# Substitutions in a minibinder against a VVA1548 family CRISPR-associated protein

The target was a CRISPR-associated protein of the VVA1548 family from Gammaproteobacteria.

Target sequence: MTVYLVSRHQGAVEWMNHMGHQYDLHLTHLDSDNKLLAGDTVVGSLPINLVADLTERGVHYLHLSLYIPEHLRGIELSAEQLSQLYAKLEPYRVQRC

Starting binder sequence: GEEVVDVEVDFRSPNALEQLNLLERAALYPREYAYYERLQRRKARRALRAGLPTKERFRIIKQ

Folding the sequences together gives this model.
Amino acid sequence: MTVYLVSRHQGAVEWMNHMGHQYDLHLTHLDSDNKLLAGDTVVGSLPINLVADLTERGVHYLHLSLYIPEHLRGIELSAEQLSQLYAKLEPYRVQRC
Amino acid sequence: GEEVVDVEVDFRSPNALEQLNLLERAALYPREYAYYERLQRRKARRALRAGLPTKERFRIIKQ
Repeated sequence: MTVYLVSRHQGAVEWMNHMGHQYDLHLTHLDSDNKLLAGDTVVGSLPINLVADLTERGVHYLHLSLYIPEHLRGIELSAEQLSQLYAKLEPYRVQRC
Repeated sequence: GEEVVDVEVDFRSPNALEQLNLLERAALYPREYAYYERLQRRKARRALRAGLPTKERFRIIKQ
């Protein structure tokens, strides 16, 4: 079982470390060359179509949830700022219907 | 119990990526957004050339 942090946001990496959330590898994106196995876990802020692909493969997904005010959208945020915006990890599954 | 939401996304739509990011709850960063937008546009072009459907339905399950 391997835990991947998938994010291009440095503040997300810092937040994971600050909160003590354990992960084995950090990736900047998912692609077809990643060797994800059933029972692995992905942590990130992925679009639902990619989460659906993970669910179908038996890969667990933890979503980095944020409540970002409009004036902060598009700004790279620090780990402290993410904590102040109630960042948390939430488990999701997504299925194609 | 689990929370369930159903959505339909047309990946031809200019707003398709925003519709796909319901889980983010407005935490998209420009560099991540640009990457996934390019990926979605490439997928849409491939589906159109192959005559495949351009709409997908998803069931989102918060555990």

Every structure and binding outcome here was computed, and none was measured in an experiment.

## Asn21Leu and Leu28Glu

In the starting binder, Asn21 in helix 1 had no consistent target contact, and loop residue Leu28 only grazed the target's Gly74. The candidate carrying Asn21Leu and Leu28Glu outperformed the start in silico and became the running best. Leu21 still had no partner, but Glu28 formed a salt bridge with target Arg73. That charge pair may have helped, although neither substitution was tested alone.

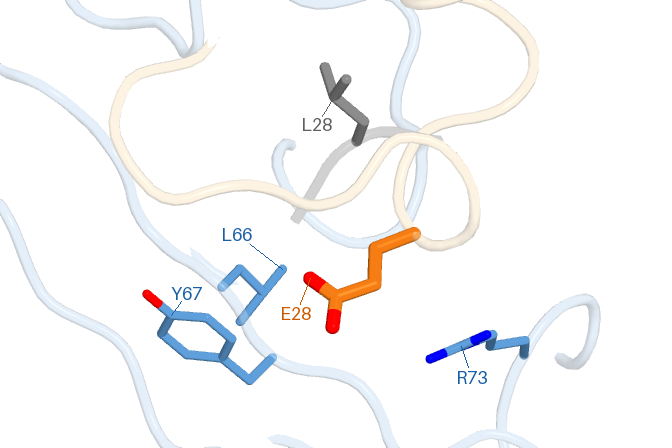
Leu28Glu beside target Leu66, Tyr67 and Arg73, with the old binder laid onto the new pose, the old side chain gray, the new one orange and target residues blue. In every panel, a dashed line is a polar contact in that particular model; the discussion ignores those that don't recur across predictions.

## Leu23Gln

Leu23Gln replaced a binder loop leucine that rested against target His63. Predicted binding was sharply reduced. Gln23 found no lasting contact, the binder shifted, and its Leu20 lost hold of target Ile48 and Asn49. New contacts from binder Phe11, Leu21 and Arg25 to target Asn49, Tyr92 and Glu90, respectively, did not compensate. The nonpolar leucine probably helped keep this stretch seated.

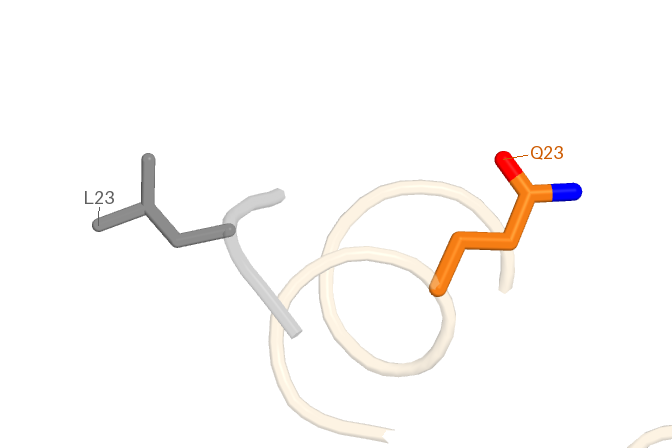
Leu23Gln, with the old binder laid onto the new pose and no target residue near enough to draw.

## Arg31Thr

Binder Arg31, in helix 2, lightly touched target Arg8. Arg31Thr was predicted to be neutral and was not kept. Threonine made similarly faint contact, so simply removing a positive charge near the target's arginine seemed to offer little.

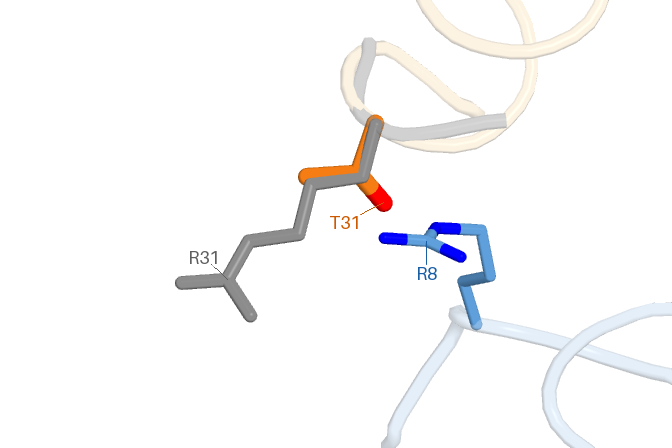
Arg31Thr beside target Arg8.

## Leu20Trp and Tyr36Leu

Binder Leu20, in helix 1, lay against target Ile48 and Asn49 and shared a backbone hydrogen bond with Ile48. Binder Tyr36, in helix 2, covered target Leu46, Pro47 and Leu50. With Leu20Trp and Tyr36Leu, the modelled interface deteriorated severely. In the shifted pose, Trp20 met target Tyr92, Leu36 had no stable contact, and binder Ile60 left target Val94. Excess bulk at position 20, lost hydrophobic coverage at position 36, or both could have been responsible.

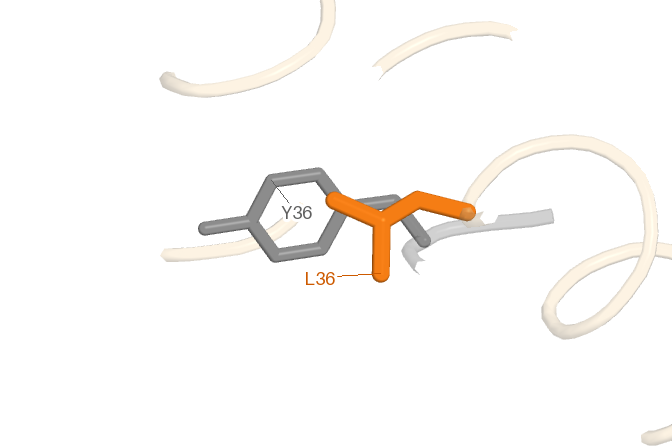
Tyr36Leu, with the old binder superimposed on the new pose and no target residue within drawing range.

## Ile61Gly

Ile61Gly removed a side chain from the binder's strand 2, where isoleucine had contacted target Arg93 and Gln95. The candidate underperformed the running best in silico. Gly61 retained the backbone hydrogen bond to Arg93, but the side-chain packing disappeared. Glycine's flexibility may also have made the strand harder to hold in shape.

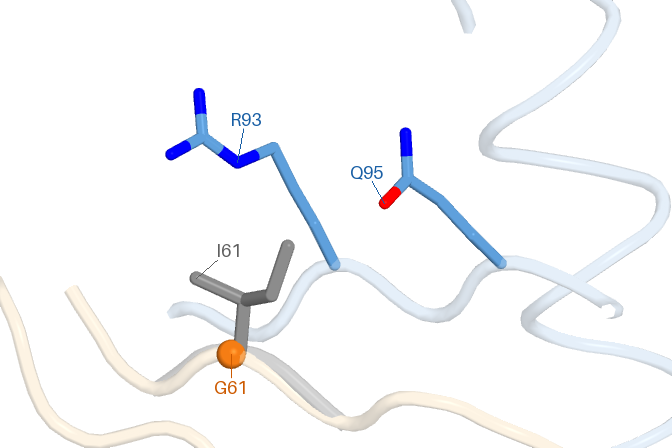
Ile61Gly with target Arg93 and Gln95.

## Arg57Ser and Phe58Ala

On binder strand 2, Arg57 touched target Cys97 and paired with its backbone, while Phe58 sat among target Ile48, Asn49, Ala52, Val94 and Arg96. Arg57Ser with Phe58Ala was far less likely to bind, by the model. The binder could not be placed reliably, leaving its new contacts unknown. Removing a ring from a largely nonpolar site was a plausible cause, though a contribution from Ser57 could not be excluded.

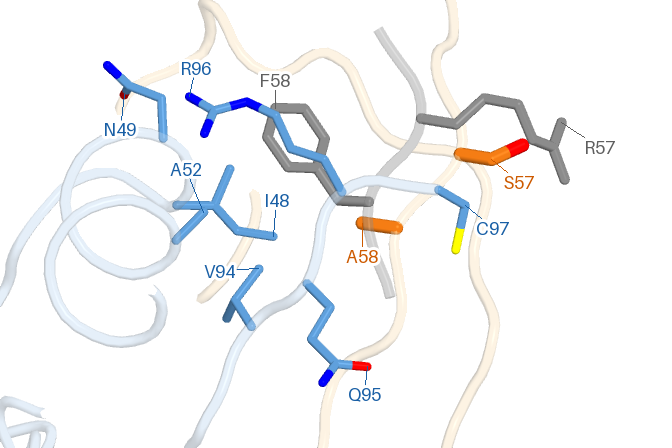
Phe58Ala and Arg57Ser with target Ile48, Asn49, Ala52 and Val94 through Cys97.

## Leu22Val and Arg25Glu

Leu22Val and Arg25Glu both fell in the loop between the binder's helices. Leu22 had contacted target Ile48, His63 and Tyr92, whereas Arg25 had no regular partner. Predicted binding was unchanged, and the running best stood. Val22 reached only Ile48, and Glu25 brushed target Tyr86. Elsewhere, binder Tyr36 gained target His29 while binder Leu20 lost its packing against Ile48, so gains and losses may have balanced.

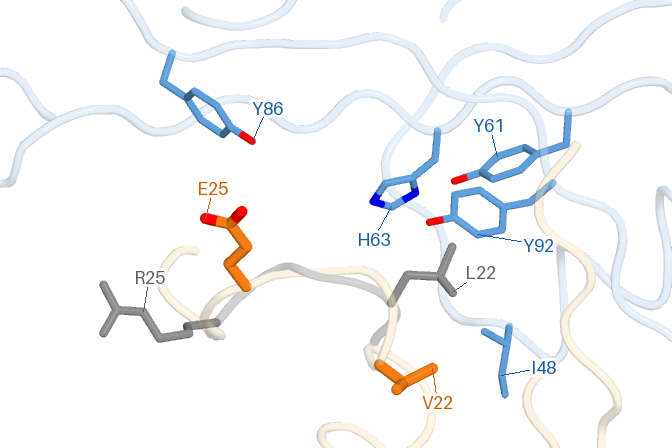
Leu22Val and Arg25Glu with target Ile48, Tyr61, His63, Tyr86 and Tyr92.

## Phe58Leu and Ile61Gln

Binder Phe58 occupied the site around target Ile48, Ala52 and Val94, and binder Ile61 lay across target Arg93 and Gln95. Together, Phe58Leu and Ile61Gln were predicted to be strongly deleterious. No dependable binding arrangement emerged. Leucine lacks the ring's broad face and glutamine lacks isoleucine's strand-favoring branch, so either loss might have mattered.

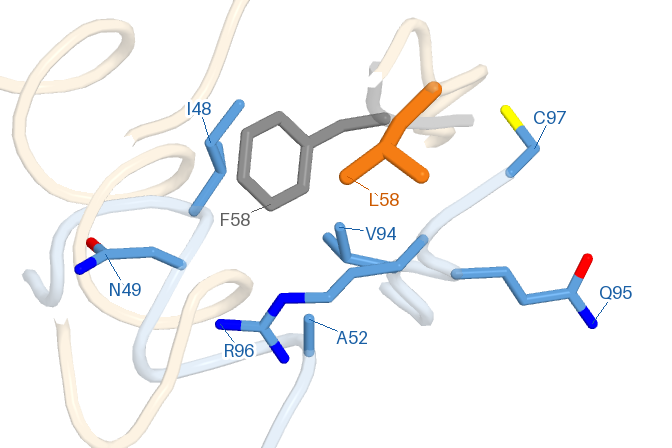
Phe58Leu, with the variant laid onto the earlier pose, among target residues including Ile48, Asn49, Ala52, Val94 and Arg96.

## Glu24His

Binder loop residue Glu24 made only glancing contact with target His63 and Ser65. Glu24His performed about as well as the running best in silico and was not adopted. His24 hydrogen-bonded to the backbone of target Ser45 and nestled against Ser45, Leu46 and His63. Binder Leu23 gained a backbone hydrogen bond to His63, while binder Leu20 lost packing against target Ile48. The richer contacts did not explain the flat result.

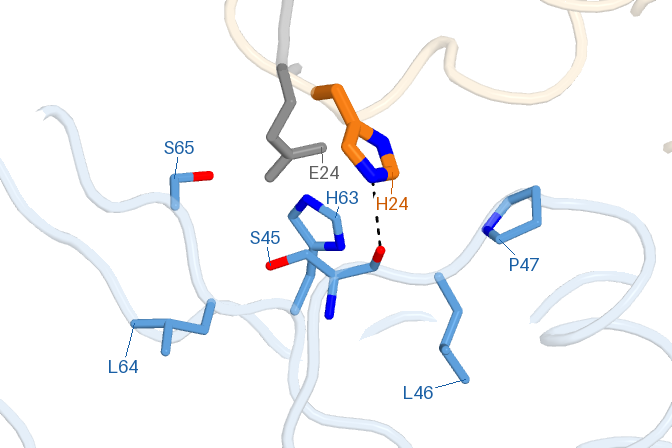
Glu24His with target Ser45, Leu46, Pro47, His63, Leu64 and Ser65.

## Leu20Asn and Tyr35Thr

This candidate combined Leu20Asn, at the binder's contact with target Ile48 and Asn49, and Tyr35Thr, where a helix 2 ring leaned on target Arg8 and His29. It underperformed in silico by a wide margin. The binder moved, neither new residue held a contact, and binder Tyr36 lost target Leu50. Loosening both helices at once may have unseated it, but the separate effects were unresolved.

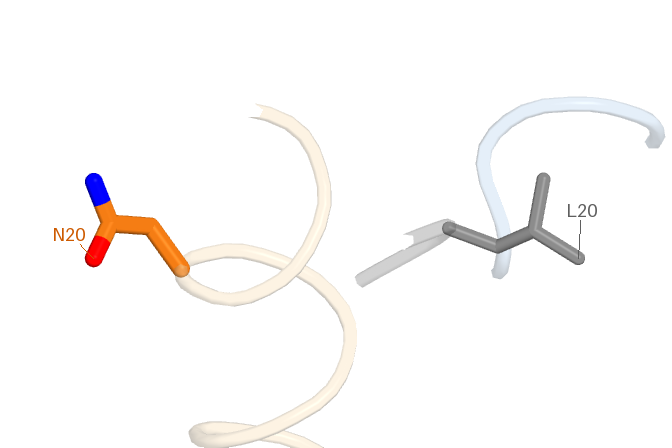
Leu20Asn, with the old binder overlaid on the new pose and no target residue close enough to show.

## Ala47Leu and Ile60Val

Binder Ala47, in helix 2, had no persistent target contact, while Ile60, in strand 2, sat against target Ile48, Tyr92 and Val94. With Ala47Leu and Ile60Val, the modelled interface improved, and both were carried into the running best. Leu47 stayed off the interface, Val60 kept the same partners, and binder Phe11 gained contact with target Asn49. Valine may have fitted more comfortably, or leucine may have steadied the binder's fold, but the contacts did not settle which.

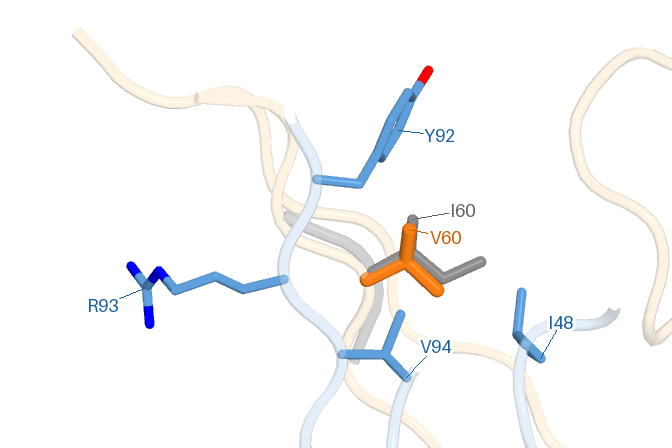
Ile60Val with target Ile48, Tyr92, Arg93 and Val94.

## Leu22Met and Phe58Gln

Binder Leu22 now only skimmed target Ile48, while Phe58 still engaged target Ile48, Asn49, Ala52, Val94 and Arg96. Leu22Met with Phe58Gln reduced predicted binding. Met22 had no settled contact. Gln58 kept Ile48 and Asn49 and hydrogen-bonded to the latter's backbone, but lost the ring's other partners. The bond probably could not replace that nonpolar coverage, although Met22 may have shared the cost.

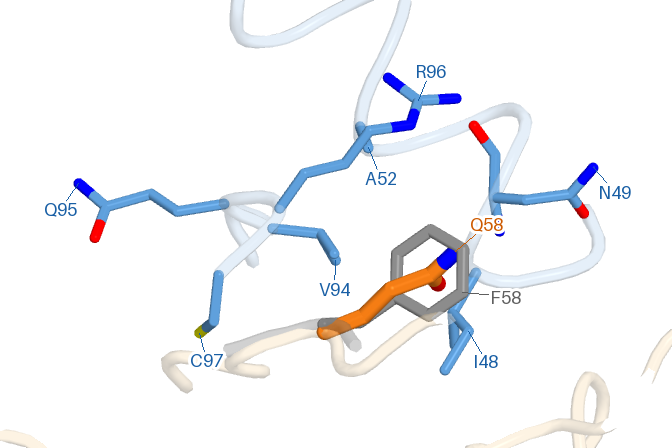
Phe58Gln with target Ile48, Asn49, Ala52 and Val94 through Cys97.

## Leu20Tyr

Leu20Tyr altered the binder residue that touched target Asn49 and bonded to the backbone of target Ile48. By the model, this candidate was less likely to bind. Tyr20 nevertheless kept both interactions, adding contact with target Pro47 and a hydrogen bond to Asn49. The contacts did not account for the decline, though a large ring may have been awkward to accommodate.

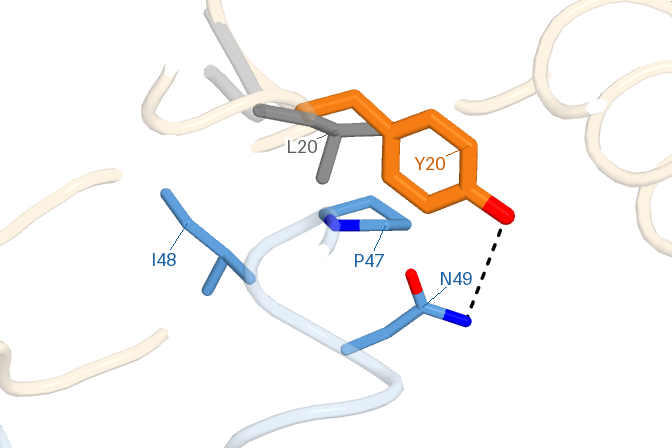
Leu20Tyr beside target Pro47, Ile48 and Asn49.

## Val7Ile and Lys43Ser

Binder Val7, in strand 1, just reached target Ile48, and Lys43, in helix 2, sat near the like charge of target Arg96. Val7Ile with Lys43Ser was predicted to be deleterious. Ile7 remained marginal to the interface, and Ser43 had no target partner. Relieving repulsion might have been expected to help, so the cost may have arisen within the binder's fold, from either substitution.

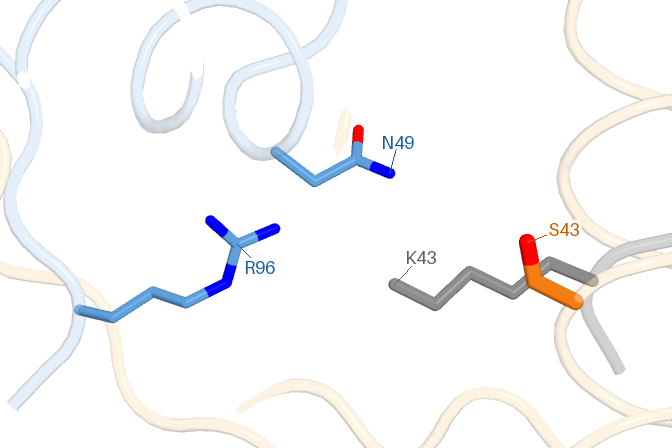
Lys43Ser with target Asn49 and Arg96.

## Arg31Glu

Arg31Glu reversed the charge of the binder residue that grazed target Arg8. Predicted binding was improved, making this candidate the running best. Glu31 still touched Arg8 only lightly, without a salt bridge. Binder Tyr29 lost contact with target Leu66, and binder Glu32 lost its hydrogen bond to target Ser7. Longer-range attraction to Arg8 was a reasonable explanation, consistent with uncharged threonine having made no difference earlier.

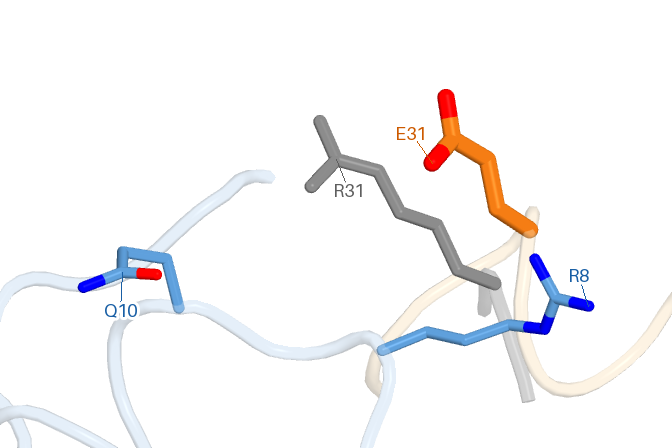
Arg31Glu with target Arg8 and Gln10.

## Arg25Asp and Phe58Tyr

Arg25Asp changed a binder loop residue without a regular partner, and Phe58Tyr added a hydroxyl to the ring seated among target Ile48, Asn49, Ala52, Val94 and Arg96. The pair was predicted to be neutral and was not retained. Tyr58 preserved all those contacts, suggesting that either ring suited the site. Asp25 brushed target Arg73, binder Glu28 regained its salt bridge there, and binder Glu32 met target Ser7.

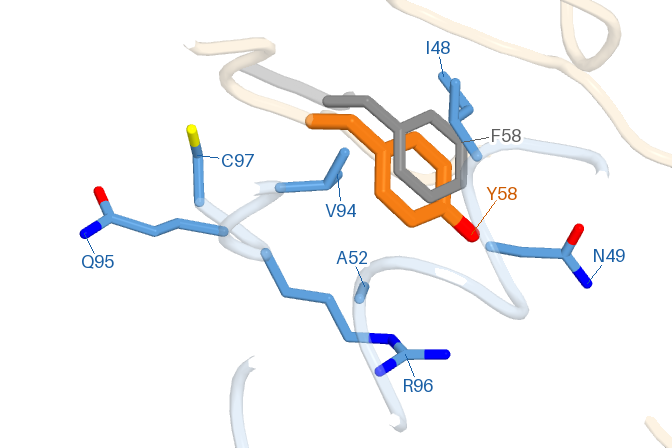
Phe58Tyr with target Ile48, Asn49, Ala52 and Val94 through Cys97.

## Glu24Leu and Tyr35Glu

Binder Glu24 lay at the edge of target His63, and binder Tyr35 rested on target Arg8 and His29. The modelled interface deteriorated with Glu24Leu and Tyr35Glu. Leu24 made only faint contact with target Ser45 and His63, while Glu35 exchanged the ring's packing for a salt bridge to Arg8. Aromatic contact may have been worth more than the charge pair, though Leu24 could also have contributed.

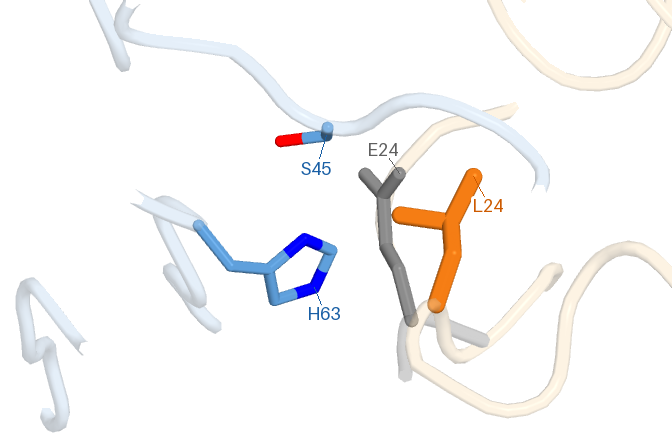
Glu24Leu beside target Ser45 and His63.

## Tyr29Asn and Lys62Arg

Binder loop residue Tyr29 contacted target Arg8, His9 and Glu76 and hydrogen-bonded to the Arg8 backbone. Binder Lys62, in strand 2, lay along target Glu90 and Tyr92, forming a salt bridge with Glu90 near the like charge of target Lys88. Tyr29Asn with Lys62Arg left predicted binding unchanged, and neither was kept. Asn29 preserved the hydrogen bond, and Arg62 the salt bridge and packing. New contacts from binder Ala27 to target His9 and binder Tyr36 to target Leu46 may have offset the missing ring.

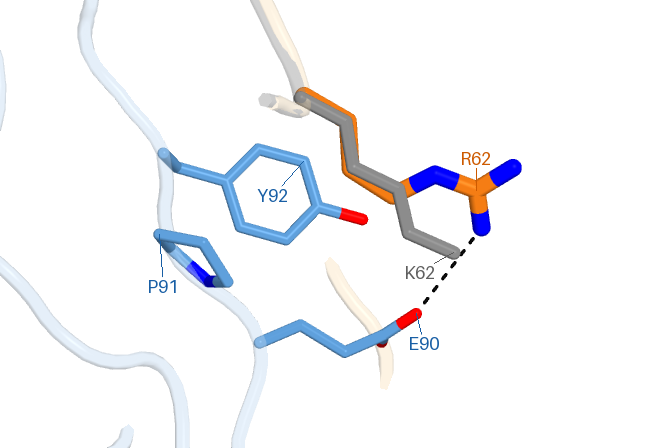
Lys62Arg with target Glu90, Pro91 and Tyr92.

## Glu2Asn and Leu20Ser

Near the binder's N terminus, Glu2 formed a salt bridge with target Arg93, while binder Leu20 engaged target Asn49 and the Ile48 backbone. The candidate with Glu2Asn and Leu20Ser roughly matched the running best in silico and did not replace it. Asn2 lost the salt bridge, but Ser20 kept the backbone bond. Binder Val9, Leu17 and Leu22 gained contacts around target Pro47 and Ile48 as binder Leu21 and Leu23 gave some up. Neighbors could apparently cover for a small residue at position 20.

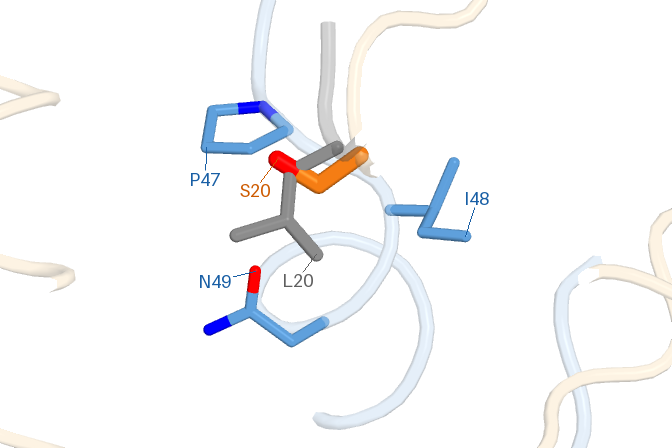
Leu20Ser beside target Pro47, Ile48 and Asn49.

## Asn21Leu, Leu28Glu, Arg31Glu, Ala47Leu and Ile60Val combined

The best design overall was the Arg31Glu candidate, which carried these five substitutions. It far outperformed the start in silico, and its interface was predicted with confidence. Leu21 now touched target Pro47, whereas the Glu28 salt bridge was absent from this structure.

Final binder sequence: GEEVVDVEVDFRSPNALEQLLLLERAAEYPEEYAYYERLQRRKARRLLRAGLPTKERFRVIKQ

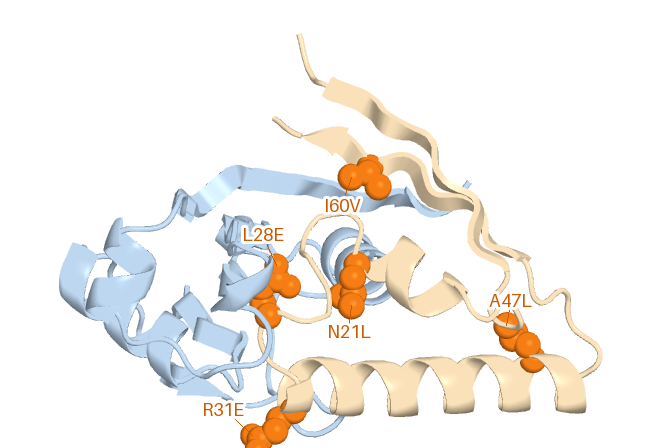
The whole final complex, with the target pale blue, the binder pale orange and side chains that differ from the start as orange spheres.

The predictions favored a binder strand pairing its backbone, through positions 57, 59, 61 and 63, with target Cys97, Gln95, Arg93 and Pro91. Along it, they favored Phe or Tyr at 58, a branched nonpolar residue at 60 (valine in the best design), isoleucine at 61, and Lys or Arg at 62 facing target Glu90. Glycine at 61 reduced predicted binding, as did every candidate lacking a ring at 58, although each of the latter carried a second substitution.

Away from the strand, the predictions favored binder Leu23 against target Ile48, His63 and Tyr92, and an acidic residue at 31 near target Arg8. Paired substitutions also suggested keeping binder Tyr35 against target Arg8 and His29, and binder Tyr36 against target Pro47 and Leu50. Position 20 accepted leucine or, in one paired candidate, serine, each with the backbone bond to target Ile48 intact. The predictions argued against bulky rings at 20, glutamine at 23, and trading broad nonpolar packing for a hydrogen bond or salt bridge.